Nanobody design against a Planctomycetota carrier domain

A leucine sits near the start of a helix in the target, a carrier domain-containing protein from Planctomycetota. It belongs to an Asp-Ser-Leu-Asp stretch, which places a hydrophobic side chain in polar, acidic surroundings.

Target sequence: MDRTELSQMLLELVEDETGDKFSEISDDTDLRTGLRLDSLDMVSLILKIETRLSIKIESDELNGVTTVGRMLDLLQAKLDSCADRKAA

The binder is a 120-residue nanobody, with this starting sequence: EVQLVESGGGLVKPGGSLRLSCAASGFTFSSSIMAWFRQAPGKEREFVSAINEAGYTLYADSVKGRFTISRDNAKNSLYLQMNSLRAEDTAVYYCAARVPGPGGGSTNYWGQGTLVTVSS

All structures here are modeled, and every effect on binding is an estimate that has not been checked by experiment. Numbering is sequential along each chain and follows no antibody scheme.

That leucine is target L40, which initially meets binder F37, R98 and N108. The binder's CDR2 lies further along the helix, over target V43, I46, L47 and T51. Each design is a mutation of the parent sequence, meaning the best design so far.

N52I replaces a CDR2 asparagine that rests against target L47 and hydrogen bonds to T51. In its presence, predicted binding appears diminished. The variant has no reliable modeled placement, so its contacts are unknown, but a branched hydrophobic group may be a poor substitute for the small polar amide. N52 stays.

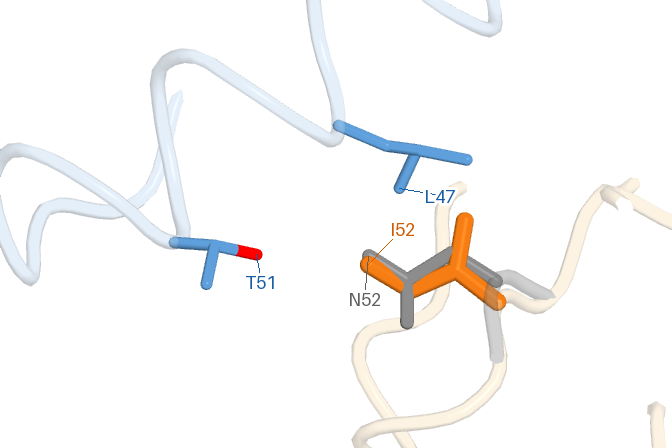
N52I laid onto the parent's pose near target L47 and T51, with the old side chain gray, the new one orange and target residues blue. Throughout, dashed lines are the polar contacts of just the one model drawn; a bond that most other predictions lack is treated as absent in the text.

G104S adds a side chain to a CDR3 glycine that has no consistent contact with the target. The prediction flags it as possibly neutral for affinity. The serine grazes target G19, and binder G105 gains a backbone hydrogen bond with target D16. These peripheral contacts seem to add little, and the mutation is dropped.

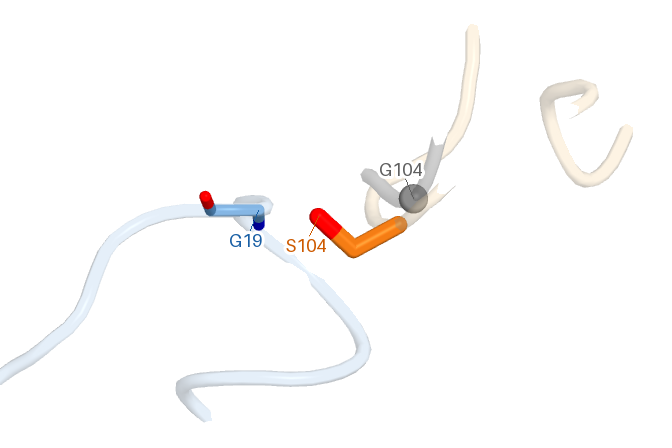
G104S beside target G19.

S106L changes another CDR3 residue without a steady partner on the target. For this variant, we'd expect binding on par with that of the parent sequence. The leucine only brushes target E17, while binder L58 picks up contact with target S59. Probably too little of the new side chain is buried to matter, and S106 remains.

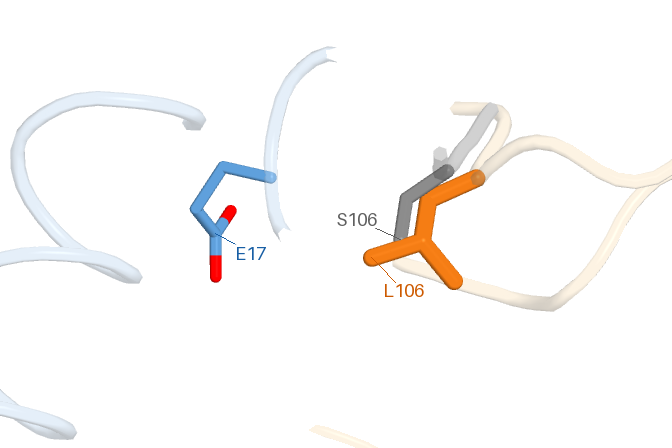
S106L beside target E17.

N108I removes a CDR3 amide that hydrogen bonds to target D38 and D41 and lies against L40. Set against the parent sequence, its predicted binding is inferior. The complex cannot be modeled with confidence. Isoleucine has no side-chain donor for either aspartate, which is a plausible cause, and N108 is kept.

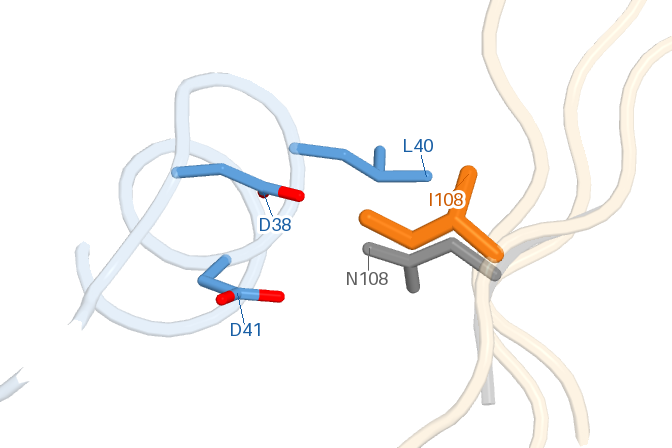
N108I laid onto the parent's pose, with target D38, L40 and D41.

Y56R replaces a CDR2 tyrosine that leans on target T51. With arginine present, modeled binding appears enhanced. R56 lies against target L47 and E50 and forms a salt bridge with the latter. The charge pair likely outweighs the accompanying loss of binder N52's packing with target L47 and hydrogen bond to T51. Y56R joins the parent sequence.

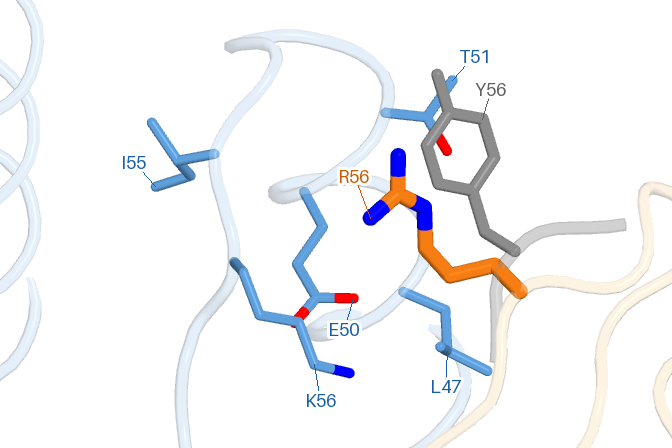
Y56R among target L47, E50, T51, I55 and K56.

R56M exchanges that arginine, with its contacts to target L47 and E50, for a long neutral side chain. The prediction flags a possible affinity loss. Methionine touches target E50 and T51, and binder N52 regains its packing with target L47, but the salt bridge is gone. Reach apparently cannot replace charge, so R56 stays.

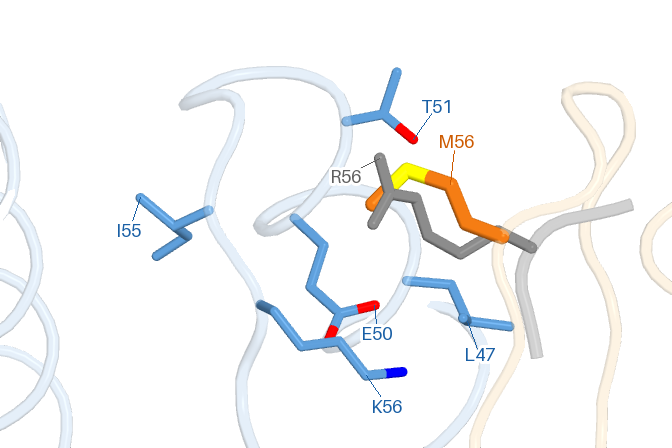
R56M among target L47, E50, T51, I55 and K56.

N52L alters the asparagine that now only skims target L47 and T51. We'd expect this variant to bind far more weakly than the parent sequence. It yields no dependable bound structure and is discarded. Together with N52I, it suggests that this position resists larger hydrophobic groups even when its own contacts are light.

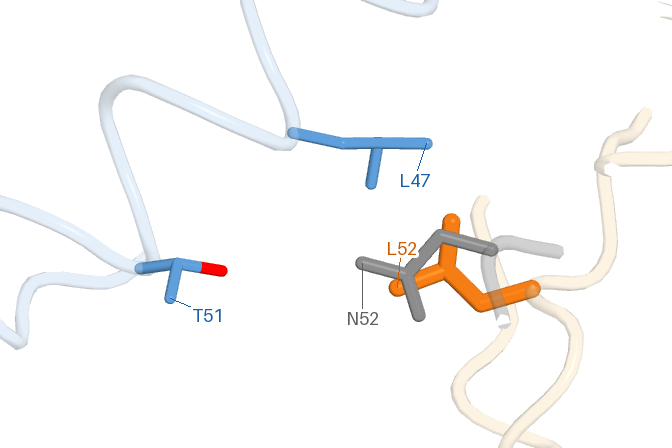
N52L near target L47 and T51.

L58I shifts the branch point of a CDR2 leucine that sits against target I46. Compared with the parent sequence, its computed binding is inferior. Isoleucine makes only glancing contact with target V43, L47 and I57. Binder I33 gains contact with target L47, but binder R56 loses its packing and T57 its backbone hydrogen bond to target K56. Branching nearer the backbone may unsettle this stretch, and L58 is retained.

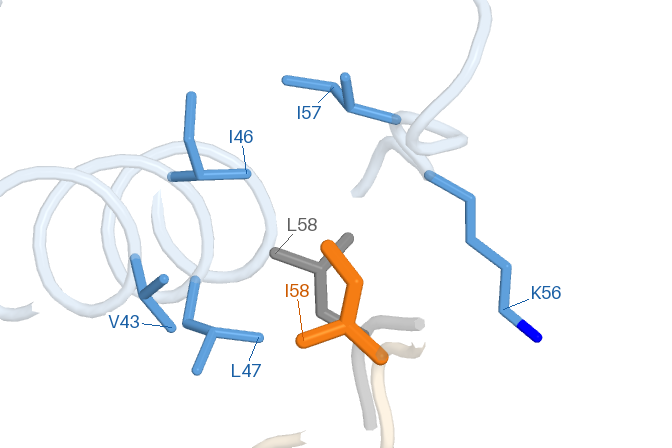
L58I with target V43, I46, L47, K56 and I57.

T57M changes the CDR2 residue whose backbone hydrogen bonds to target K56. In its presence, predicted binding appears unaffected. Methionine finds no lasting contact, and binder R56 and L58 lose packing. However, R56 gains a hydrogen bond to the backbone of target I57, and binder I33 meets target L47. Gains and losses may cancel, and the parent sequence stands.

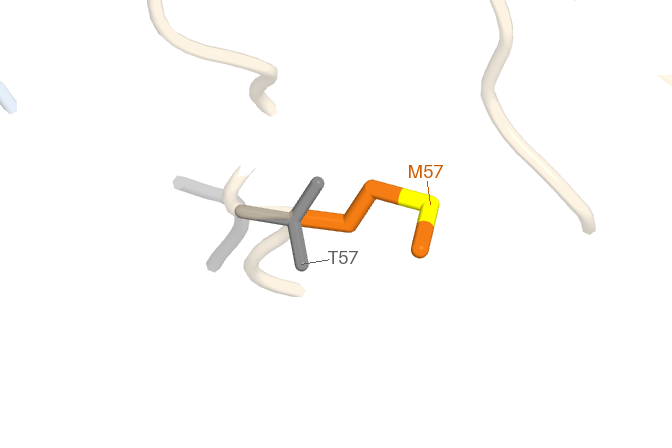
T57M, with no target residue close enough to be drawn.

A96S adds a hydroxyl at the base of CDR3, where alanine just reaches target L40. The modeling points to a possible affinity loss. Serine makes the same faint contact, so the contacts do not explain the result. A96 stays.

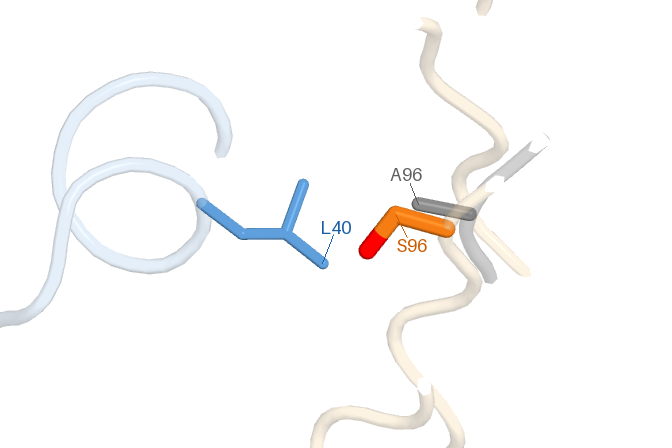
A96S near target L40.

A97F places a ring on the next alanine, which also grazes target L40. Here we'd expect weaker binding than the parent sequence offers. Phenylalanine adds no firmer contact, while binder R56 loses its packing with target L47 and binder L58 with target I46. The bulk may shift how the nanobody sits, and the mutation is set aside.

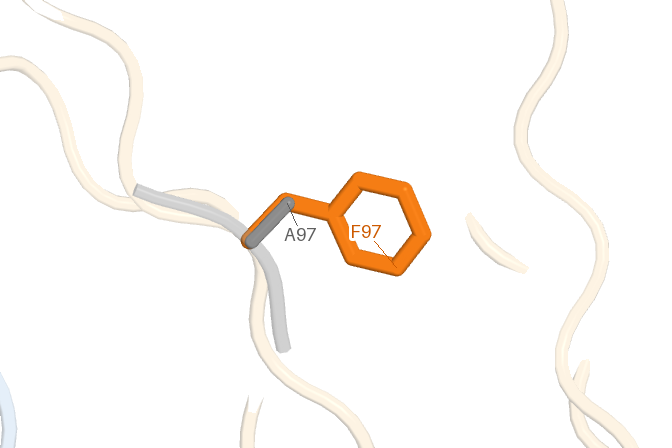
A97F, with no target residue near enough to be drawn.

I33V trims a carbon from the CDR1 residue that rests on target S44. Against the parent sequence, its predicted binding is superior. Valine lightly touches target S44 and L47, binder L58 gains packing with target V43, and binder R98 gives up a hydrogen bond to target S44. A smaller side chain may let the neighboring surfaces settle together. I33V is carried forward with Y56R.

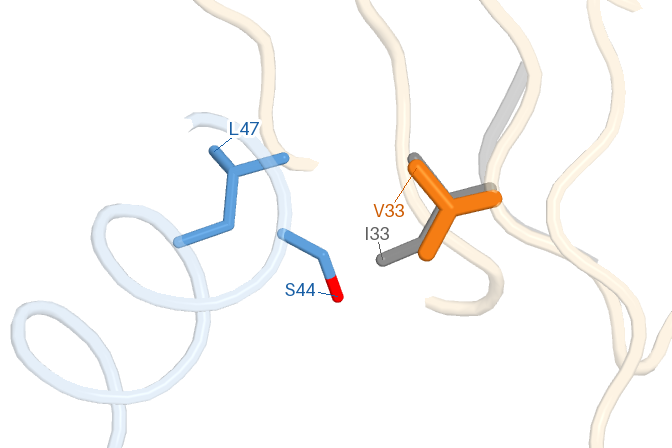
I33V beside target S44 and L47.

G104S is now made on I33V+Y56R, where the glycine brushes target D16. With the serine present, modeled binding appears unchanged. It makes marginal contact with target D16 and G19, as might be expected at the rim of the interface. Glycine is kept.

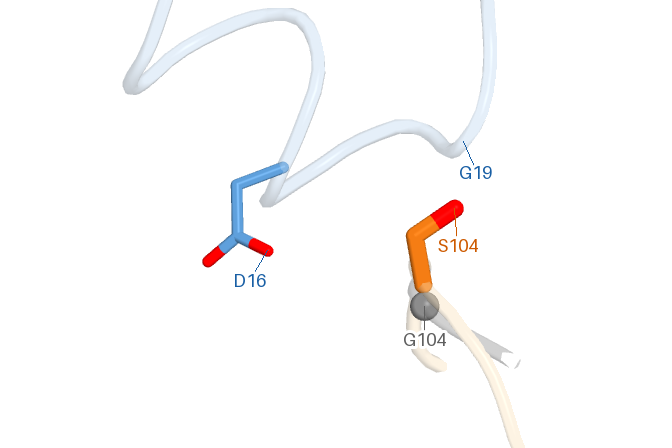
G104S near target D16 and G19.

R56M is also made on this parent sequence, whose arginine contacts target L47 and pairs with E50. The prediction flags a possible drop in affinity. Methionine still lies against E50 but cannot pair with its charge, which again implicates the salt bridge. R56 remains.

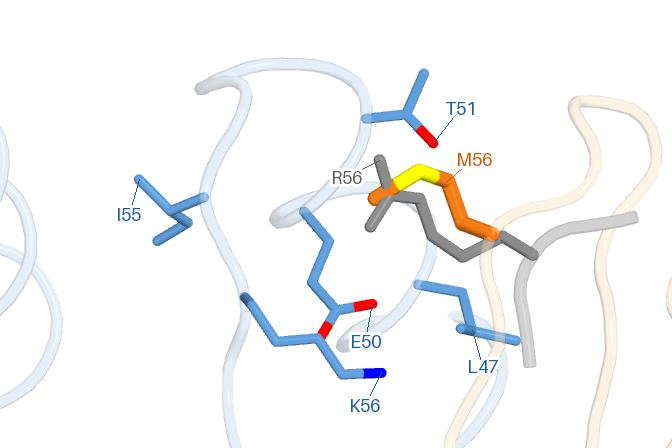
R56M with target L47, E50, T51, I55 and K56.

A50F enlarges a CDR2 alanine in slight contact with target V43 and L47. For this variant, we'd expect binding far weaker than that of the parent sequence. No trustworthy placement emerges. The alanine probably faces the helix across a gap too narrow for a ring, and it is left in place.

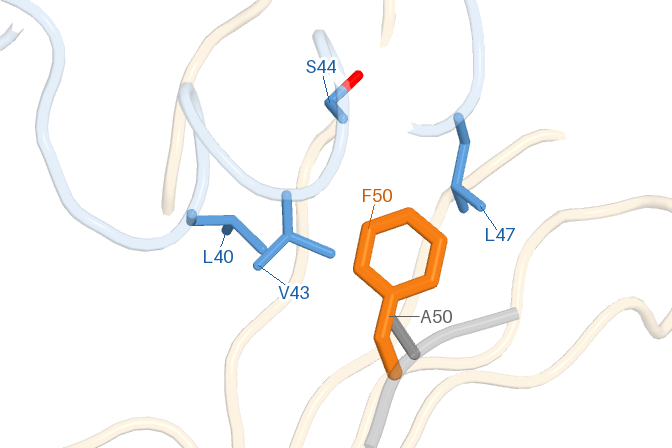
A50F with target L40, V43, S44 and L47.

R56F puts an aromatic ring in place of the arginine that engages target L47 and E50. Set beside the parent sequence, its computed binding is inferior. The ring meets target E50 and T51, binder N52 hydrogen bonds to target T51, and binder L58 and D61 add contacts with target S59. These gains seem not to repay the missing salt bridge, so arginine is retained.

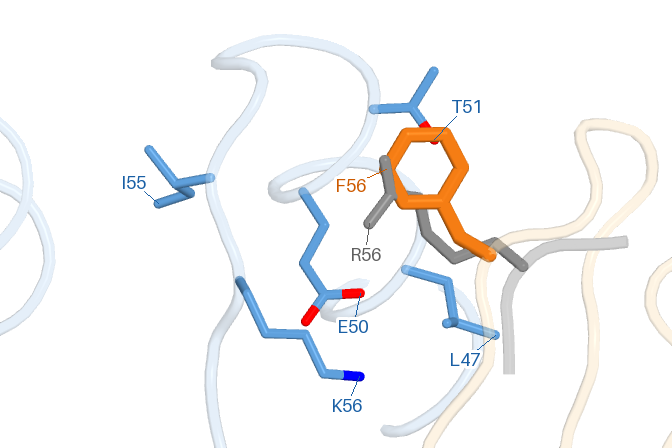
R56F among target L47, E50, T51, I55 and K56.

R98N shortens and neutralizes a CDR3 arginine that forms salt bridges with target E17 and D41, hydrogen bonds to the E17 backbone, and lies against L40 and D41. In its presence, predicted binding appears enhanced. N98 hydrogen bonds to target E17 and S44 and sits against L40 and S44. Binder S106 now bonds to both the side chain and backbone of target E17, and binder R56 to the backbone of target I55, although binder L58 loses its packing with target V43. The shorter residue may let CDR3 seat more closely, with new hydrogen bonds more than replacing the charge pairs. R98N enters the parent sequence.

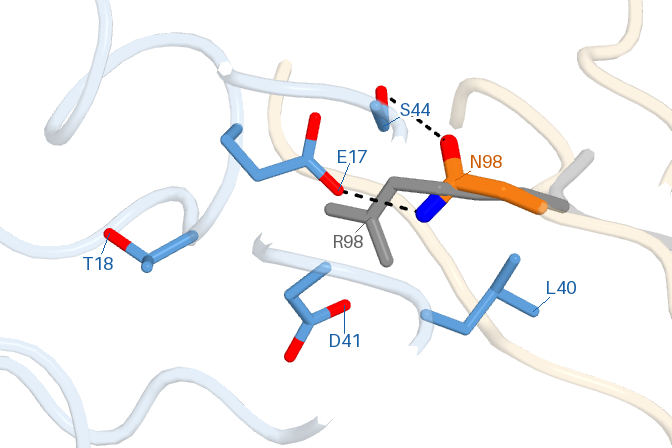
R98N among target E17, T18, L40, D41 and S44.

N52D swaps the asparagine, currently against target L47, for an acid of similar shape. The prediction suggests that affinity may be unchanged. Aspartate makes light contact with target L47 and T51. Since isoleucine and leucine both fare worse, small size and polarity seem to matter more here than the amide itself. The mutation is not adopted.

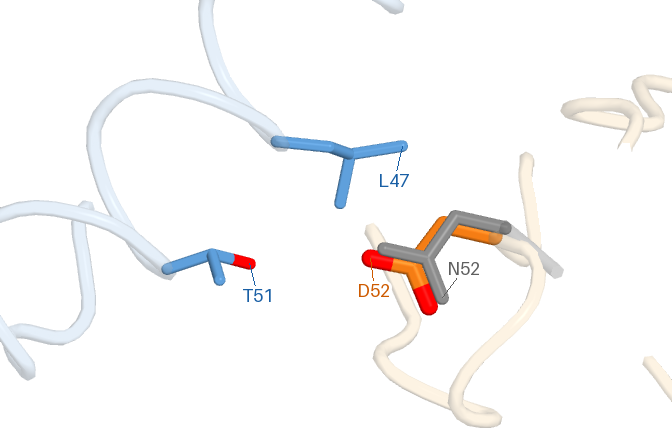
N52D near target L47 and T51.

The best design overall is I33V+Y56R+R98N. It is predicted to bind far better than the starting nanobody, and its interface is modeled with confidence.

Final sequence: EVQLVESGGGLVKPGGSLRLSCAASGFTFSSSVMAWFRQAPGKEREFVSAINEAGRTLYADSVKGRFTISRDNAKNSLYLQMNSLRAEDTAVYYCAANVPGPGGGSTNYWGQGTLVTVSS

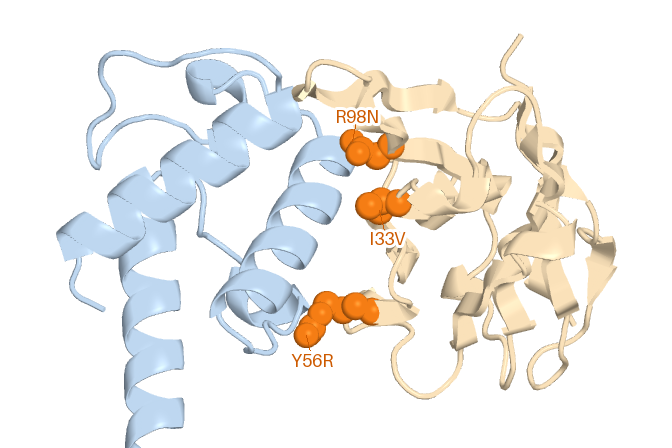
The whole final complex, with the target pale blue, the binder pale orange and the side chains changed by I33V+Y56R+R98N as orange spheres.

The predictions favor a binder that covers the hydrophobic face of the target helix and offers polar partners to the acids around it. Binder F37 and W110 cover target L40, binder F47 covers target V43, and binder L58 meets target I46. Alongside, the backbones of binder T57 and Y59 bond to target K56 and S59, and binder K64 pairs with target E58. The framework contacts are untested by mutation, as is the potentially repulsive approach of binder D61 to target D60.

At binder position 56, the preference is for arginine, whose positive charge reaches target E50, over methionine or an aromatic ring. Yet an acidic patch does not always call for a cation: near target E17, D38 and D41, the favored arrangement uses neutral hydrogen bonding from binder N98, S106 and N108.

Elsewhere on the binder, the predictions favor valine over isoleucine at 33, leucine over isoleucine at 58, a small polar residue at 52, and alanine at 50, 96 and 97. The mutations tried at 57, 104 and 106 make little difference. The changes they most disfavor are a ring at 50 and leucine at 52, and they also argue against isoleucine at 52 or 108, serine at 96, a ring at 97 and removing the charge at 56.